# Mutating an antibody Fv against a bacterial DUF3253 domain-containing protein

Target, whose residues appear below without a chain label: MSKASDAAPDVNIQEREIETRMLELLGQRSPGSSICPSDVARSLASEERAWRALMEPVRSTAESLARRGVVRVTQGTSDVDLSQPVKGPVRIRRGADWPE

Starting Fv, with heavy (HC) and light (LC) chains each numbered sequentially: VH: EVQLVESGGGVVQPGGSLRLSCAASGFTISKYLMHWVRQAPGKGLEWVSVILGKSGKTYYADSVKGRFSISRDDSKNSLYLQMNSLRTEDTALYYCAKESPKRIGGFEYQRDGMDVWGQGTTVTVSS VL: QSVLTQPPSASGTPGQRVTISCSGSSSNIGGNYVNWYQQLPGTAPKLLIYSNNKRPSGVPDRFSGSKSGTSASLAISGLQSEDEADYYCAAFDRSSFIVFGGGTKLTVL

Co-folded model of the target and the binder:
Amino acid sequence: MSKASDAAPDVNIQEREIETRMLELLGQRSPGSSICPSDVARSLASEERAWRALMEPVRSTAESLARRGVVRVTQGTSDVDLSQPVKGPVRIRRGADWPE
Amino acid sequence: EVQLVESGGGVVQPGGSLRLSCAASGFTISKYLMHWVRQAPGKGLEWVSVILGKSGKTYYADSVKGRFSISRDDSKNSLYLQMNSLRTEDTALYYCAKESPKRIGGFEYQRDGMDVWGQGTTVTVSS
Amino acid sequence: QSVLTQPPSASGTPGQRVTISCSGSSSNIGGNYVNWYQQLPGTAPKLLIYSNNKRPSGVPDRFSGSKSGTSASLAISGLQSEDEADYYCAAFDRSSFIVFGGGTKLTVL
């Protein structure tokens, strides 16, 4: 029995699905390219309320993957740490430990 | 056969140093996150340190930060833990463990978690 | 004190269903996968559940995992004597890297 007790509105998308989609979208682009978190969210849900509810889970997934070196989260040319307050849009890029 | 074998444990006085080794076979350690995890006698598991695959970036538990150093030698396919300024609370069985990376775009799903563990090597810090 | 909280013990009789809870926070379980490890007496830990609810090859389907909010649960149905072991939850933590629960000693009566 599950419930969305401490999260944004209930969205039935598991962390694994978010991770898979993020890596698919980024892997389909050239190695130097980037995506934004909303690219991932909108690819998983078409309704605005649904994909907006995915934004925080998507950012959490990016943070975890960045700590593991799989992706980088950037603003402009600088890496940013999503475990800290970050203002403004971010980009997700392949990291040094991106699987080949 | 995928295998991890720890060695280098022993008895040491507080303030001393010890270097643990973990020999990997059946896989290339630089492709995976490699961890040290310890277990004090009669106690639970405590994560100690990780080294990332290609980048070699390292992270440490607060309890060991500044005293322990994780490293690897890719030519020997081996992981190491240099332990300095040892304390009695560092007494534990030390395991090395492999963590698989997550799936990338359309490829087979890879498991997360530490899926291969060694047998451990015992470190005793006593005065 | 461990970052993830588990009951220190649990028990059941053969054939029963037992659950082991794991309580964390938004800094760990709330946004990250939960793994479970089984440690039989005198042995190294073994990965039992990954990605919240997936079983590695060789783990019987009577072991199942779930996650809701900042908590996770391991369920063992059809309890057997060989299930007597210590069980640990683990997750990525925003302030650290991997954090473990304190462990639950499961006794089969």

All structures and outcomes here are computed predictions, and none has been tested experimentally.

## CDR-H2, CDR-H3 and their neighbours

Round 1 mutates the starting design, the first reference: HC Glu99 to Tyr, HC Ile104 to Met and HC Gly105 to Lys. The original residues respectively form a salt bridge with Arg68, pack on Leu23 and graze Glu24. Predicted affinity diminishes. The variant cannot be placed reliably, though losing the Arg68 charge partner is a plausible cause.

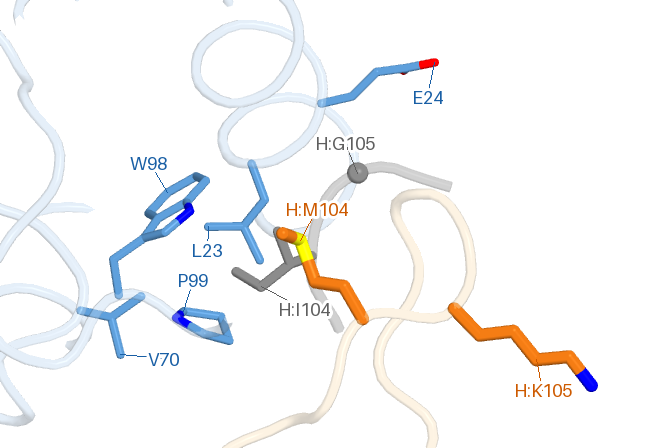
HC Ile104 to Met and HC Gly105 to Lys (old gray, new orange) near Leu23 and Glu24 of the target (blue). These views use one predicted model apiece and draw its polar contacts as dashes; a bond that most other predictions lack is treated as absent in the text.

Round 2 combines HC Leu33 to Lys, HC Lys54 to Arg and HC Lys102 to Tyr. HC Leu33 rests on Arg68, HC Lys54 engages Asp97 and Glu100, and HC Lys102 brushes Glu19. With these mutations, the binder is expected to bind much less tightly. No dependable pose emerges; a lysine beside Arg68 may be repelled.

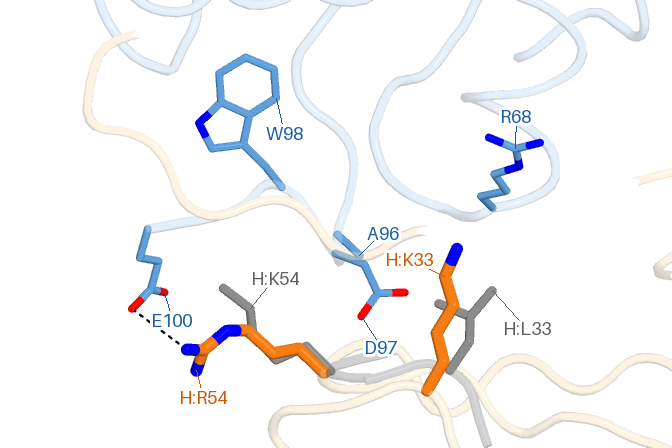
HC Lys54 to Arg and HC Leu33 to Lys, with Arg68, Asp97 and Glu100.

Round 3 changes HC Leu52, which packs on Arg68, to Ile, and HC Gly53, which skims Asp97, to Ser. Binding is expected to decrease. The pose is too uncertain to show why.

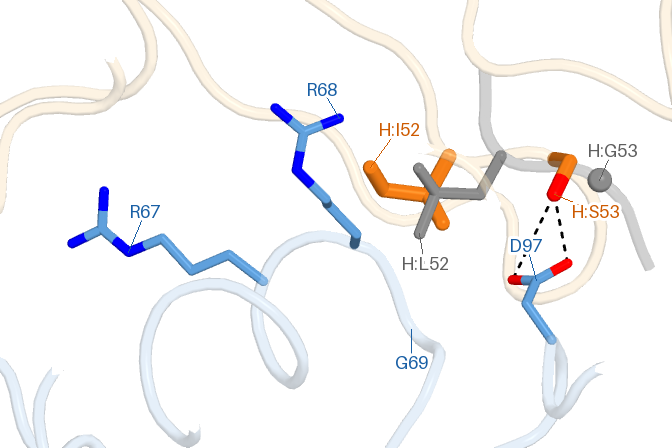
HC Leu52 to Ile and HC Gly53 to Ser, with Arg68 and Asp97.

Round 4 mutates the same HC Gly53 to Pro, and HC Tyr109, which has no stable contact, to Ile. Per the model, binding moves upward, and this variant becomes the reference. HC Pro53 packs on Asp97 and HC Ile109 on Val70 and Pro99. HC Phe107 reaches Leu23, while HC Gln110 and HC Arg111 engage Arg68, although HC Leu33 and LC Tyr33 give up some contacts. Better hydrophobic packing and a stiffer CDR-H2 may both contribute.

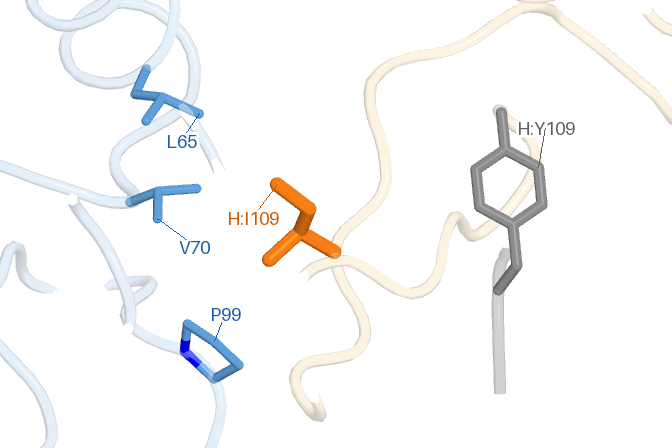
HC Tyr109 to Ile near Val70 and Pro99, with the old binder overlaid on the new pose.

Round 5 tests HC Pro53 to His, HC Glu99 to Lys and LC Asn32 to Arg. The first two hold Asp97 and Arg68 respectively, and LC Asn32 grazes Glu15 and Ser64. Our model suggests that these mutations severely hinder recognition. The placement is unreliable, but reversing the charge that faces Arg68 is a likely liability.

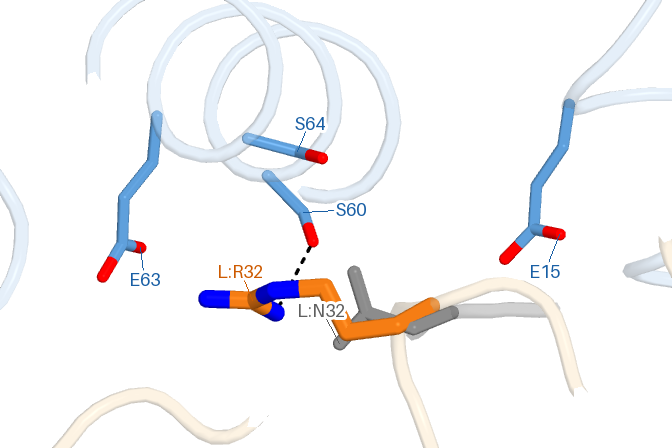
LC Asn32 to Arg, with Glu15 and Ser64.

## The Arg67 flank and the light-chain loops

Round 6 introduces HC Tyr59 to Trp, LC Asn52 to Gly and LC Asn53 to Lys. HC Tyr59 packs on Arg67 and hydrogen-bonds to its backbone, while the asparagines lie by Asn12. Predicted affinity is roughly retained, and the reference stays. HC Trp59 preserves both interactions, suggesting that either aromatic serves. LC Gly52 loses contact, and LC Lys53 approaches the like-charged Arg16 at no evident net cost.

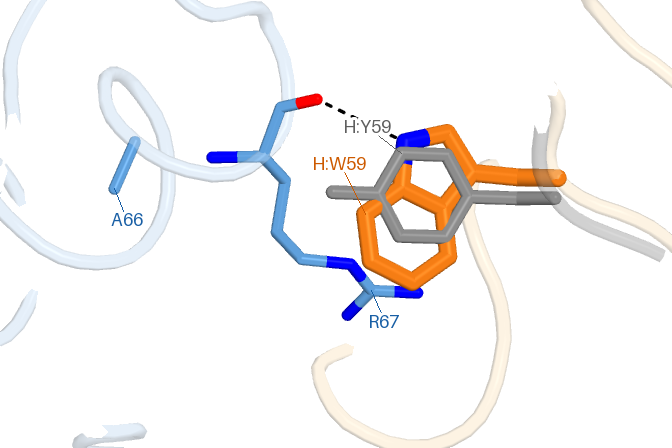
HC Tyr59 to Trp, with Ala66 and Arg67.

Round 7 makes HC Leu33 to Phe, LC Asn32 to Pro and LC Phe97 to Met. The first two touch the target lightly, whereas LC Phe97 packs on Arg67 and Arg68. The binder is expected to bind less tightly. HC Phe33 meets Arg68, but LC Met97 keeps only Arg67, and HC Ile104 and HC Ile109 shed contacts. An aromatic face may suit the paired arginines better than methionine does.

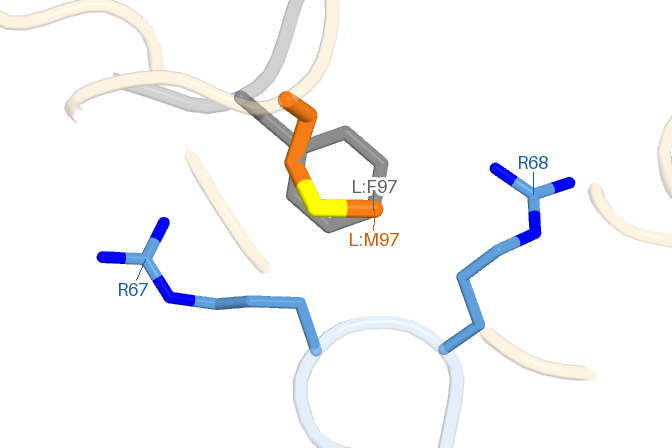
LC Phe97 to Met, with Arg67 and Arg68.

Round 8 combines HC Phe107 to Tyr, HC Arg111 to Lys and LC Arg94 to Tyr. HC Phe107 covers Leu23, Trp98 and Pro99. HC Arg111 pairs with Glu19 but lies against the like-charged Arg68, and LC Arg94 pairs with Glu63. Binding is expected to increase, and the variant becomes the reference. HC Tyr107 covers the same patch, and LC Tyr94 trades its salt bridge for packing along Ser60, Glu63 and Ser64. HC Lys111 keeps Glu19, perhaps with less repulsion from Arg68.

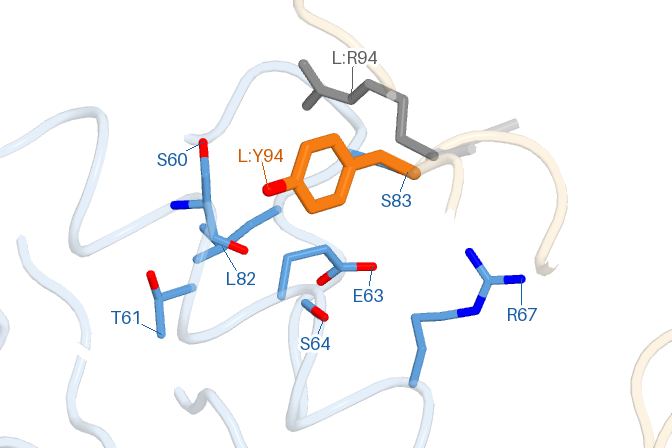
LC Arg94 to Tyr, with Ser60, Glu63 and Ser64.

Round 9 tries HC Leu33 to Phe, HC Glu108 to Asp and LC Asn52 to Val, at residues that only brush Arg68, Pro99 and Asn12, respectively. Per the model, binding moves sharply downward. HC Phe33 packs on Arg68 and LC Val52 on Asn12, but LC Phe97 loses both arginines. As in round 7, a ring at HC position 33 may crowd this site.

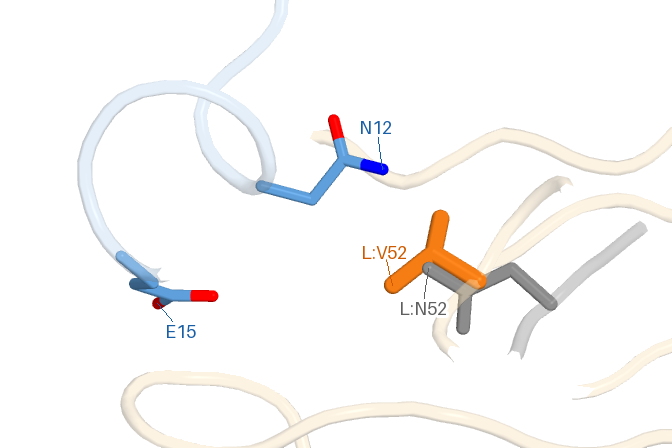
LC Asn52 to Val, with Asn12 and Glu15.

Round 10 reverts HC Tyr107, on the Leu23 patch, to Phe, and LC Tyr94, along Ser60 to Ser64, to Arg. Our model suggests that recognition is essentially unaffected, so the reference stands. HC Phe107 packs as before and LC Arg94 regains Glu63. This points indirectly to HC Lys111 as the source of the gain in round 8.

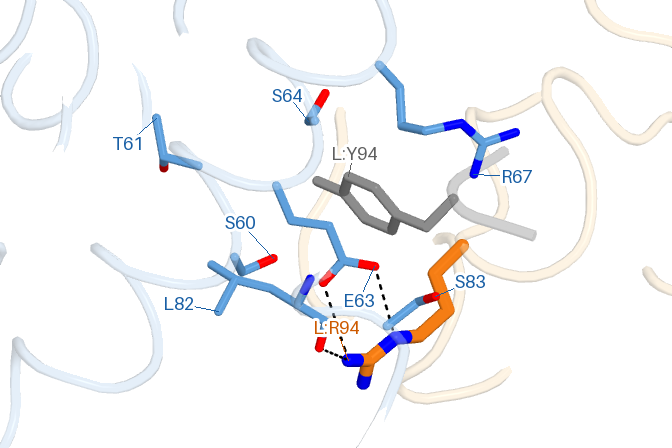
LC Tyr94 to Arg, with Ser60, Glu63 and Leu82.

## The region around Glu19

Round 11 changes HC Pro53, on Asp97, to Asn, and HC Lys111, which pairs with Glu19 and packs on Arg68, to Phe. Predicted affinity diminishes greatly. No trustworthy pose results, but phenylalanine cannot replace the salt bridge, and losing proline may loosen CDR-H2.

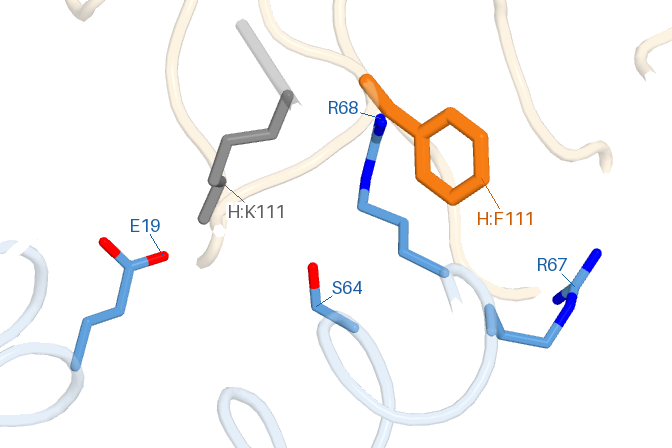
HC Lys111 to Phe near Glu19 and Arg68, with the variant overlaid on the earlier pose.

Round 12 makes HC Lys102 to Ile, HC Lys111 to Arg and LC Tyr94 to Arg. HC Lys102 now lacks a steady contact, HC Lys111 pairs with Glu19, and LC Tyr94 lies along Ser60 to Ser64. The binder is expected to bind more tightly, and all three mutations enter the reference. HC Ile102 just reaches Arg16, HC Arg111 holds Glu19 without pressing on Arg68, and LC Arg94 pairs with Glu63. HC Leu33 returns to Arg68. Removing a positive charge near Arg16 may help, though no mutation is isolated.

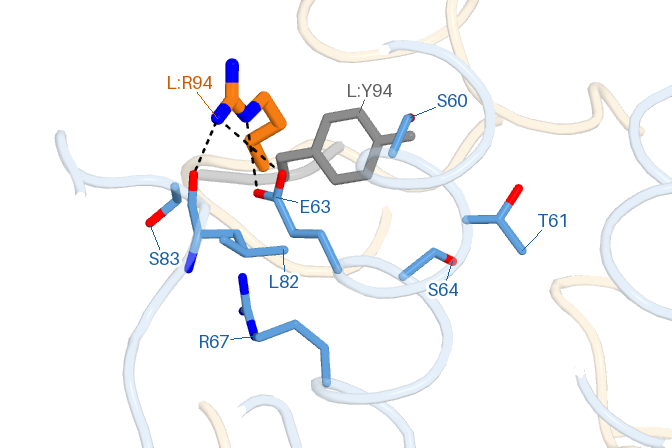
LC Tyr94 to Arg, with Glu63, Arg67 and Ser83.

Round 13 tests HC Leu33 to Ala, HC Lys57 to Phe and HC Arg111 to Leu. HC Leu33 packs on Arg68, HC Lys57 makes no lasting contact, and HC Arg111 pairs with Glu19. Binding is expected to decrease steeply. The pose is unresolved, but the lost charge and the shortened side chain beside Arg68 could both matter.

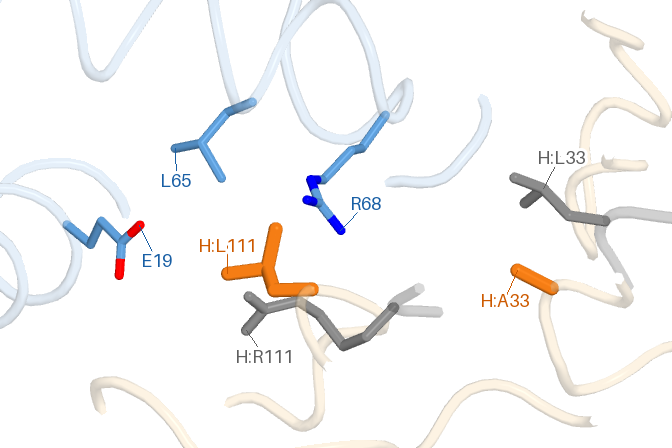
HC Arg111 to Leu and HC Leu33 to Ala, with Glu19, Leu65 and Arg68.

Round 14 combines HC Arg111 to Leu, HC Asp112 to Glu and LC Arg94 to Glu. The arginines pair with Glu19 and Glu63, and HC Asp112 grazes Arg68. Per the model, binding moves far downward. HC Leu111 packs on Leu65 and Arg68, and HC Glu112 pairs with Arg16. These gains probably cannot offset two lost salt bridges and an acid placed against Glu63.

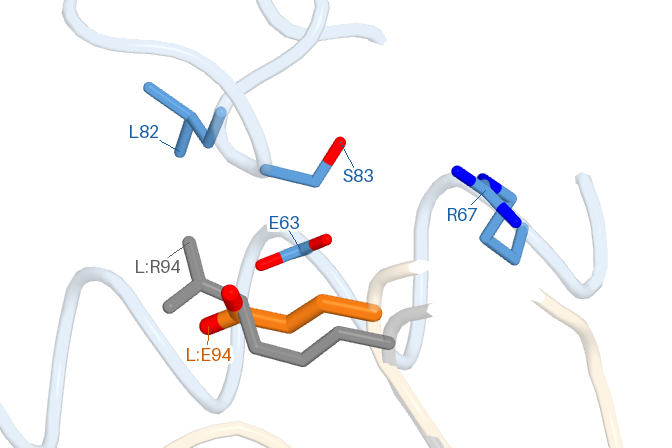
LC Arg94 to Glu, with Glu63, Arg67 and Ser83.

## The Leu23 patch, CDR-L1 and CDR-L3

Round 15 introduces HC Leu33 to Ala, HC Tyr107 to Val and HC Asp112 to Tyr. HC Tyr107 covers Leu23, Trp98 and Pro99, and the other two adjoin Arg68. Our model suggests that this hinders recognition. HC Val107 still reaches the patch, but HC Ala33 and HC Tyr112 make no stable contact, and LC Phe97 loses Arg67. Thinner packing around the arginines may outweigh new LC hydrogen bonds to Arg16 and Ser64.

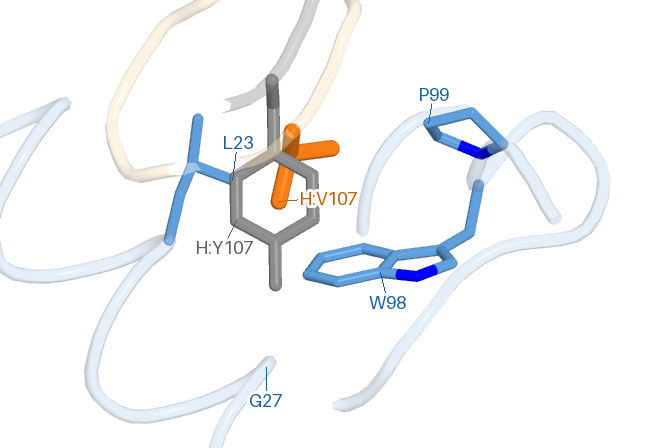
HC Tyr107 to Val, with Leu23, Trp98 and Pro99.

Round 16 mutates HC Tyr107, on that same patch, to Thr, and LC Ser26, which has no steady contact, to Gln. Predicted affinity diminishes greatly. Neither new residue engages the target, HC Ile109 loses Val70, and HC Gln110 loses its backbone hydrogen bond to Arg68. Threonine resembles valine in size, so its polarity probably suits this hydrophobic surface poorly.

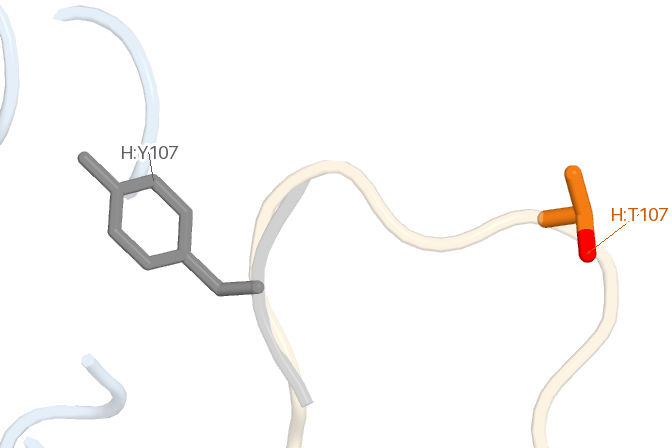
HC Tyr107 to Thr, with the old binder overlaid on the new pose and no target residue close enough to draw.

Round 17 makes LC Asn32 to Gln, LC Arg94 to Trp and LC Phe97 to Glu. These positions respectively graze Glu15 and Ser64, pair with Glu63, and pack on Arg67 and Arg68. The binder is expected to bind less tightly. LC Gln32 and LC Trp94 hydrogen-bond to Ser60, and LC Glu97 pairs with Arg67. However, HC Tyr59 and both LC positions 94 and 96 lose their hydrogen bonds with Arg67, which likely costs more than the salt bridge provides.

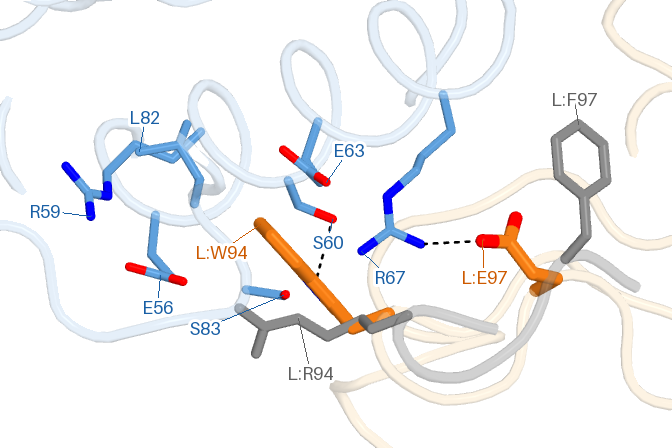
LC Arg94 to Trp and LC Phe97 to Glu, with Ser60, Glu63 and Arg67.

Round 18 tests HC Arg111 to Met, LC Tyr33 to Arg and LC Ser96 to Gly. HC Arg111 pairs with Glu19, LC Tyr33 spans Glu15, Arg16 and Glu19, and the LC Ser96 backbone bonds to Arg67. Binding is expected to stay about level, leaving the reference unchanged. HC Met111 packs on Glu19, Leu65 and Arg68, and LC Gly96 keeps the backbone bond. LC Arg33 takes over the Glu19 salt bridge, suggesting that either chain can supply this charge.

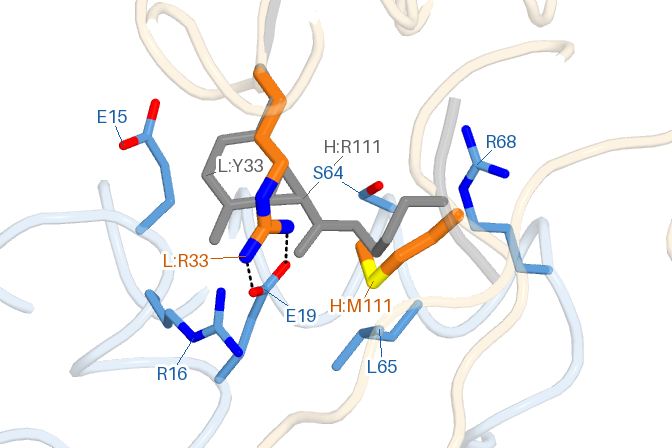
HC Arg111 to Met and LC Tyr33 to Arg, with Glu19, Leu65 and Arg68.

## The resulting interface

The best design comes from round 12: VH: EVQLVESGGGVVQPGGSLRLSCAASGFTISKYLMHWVRQAPGKGLEWVSVILPKSGKTYYADSVKGRFSISRDDSKNSLYLQMNSLRTEDTALYYCAKESPIRIGGYEIQRDGMDVWGQGTTVTVSS VL: QSVLTQPPSASGTPGQRVTISCSGSSSNIGGNYVNWYQQLPGTAPKLLIYSNNKRPSGVPDRFSGSKSGTSASLAISGLQSEDEADYYCAAFDRSSFIVFGGGTKLTVL

Its net mutations are HC Gly53 to Pro, HC Lys102 to Ile, HC Phe107 to Tyr and HC Tyr109 to Ile. It is predicted to bind far better than the starting design, with moderate confidence in the interface.

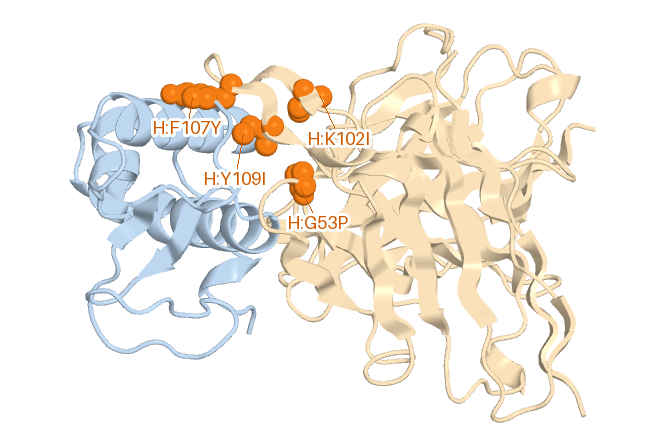
The final complex, with the target pale blue, the binder pale orange and the side chains that differ from the start as orange spheres.

Because mutations came in groups, preferences at single positions are inferences. Around Arg67 and Arg68, the predictions favor an acid at HC 99, leucines at HC 33 and 52, and aromatics at HC 59 and LC 97. The patch formed by Leu23, Val70, Trp98 and Pro99 suits isoleucines at HC 104 and 109, with Tyr or Phe at HC 107.

Glu19 calls for a positive partner, whether Arg or Lys at HC 111 or possibly Arg at LC 33. LC 94 accepts Arg or Tyr beside Glu63, while HC Pro53, HC Lys54 and HC Ser55 hold the acidic tail at Asp97 and Glu100.

The predictions argue against lysine at HC 33 or 99, a ring at HC 33, a small polar residue at HC 107, an acid at LC 94, and leaving Glu19 without a countercharge.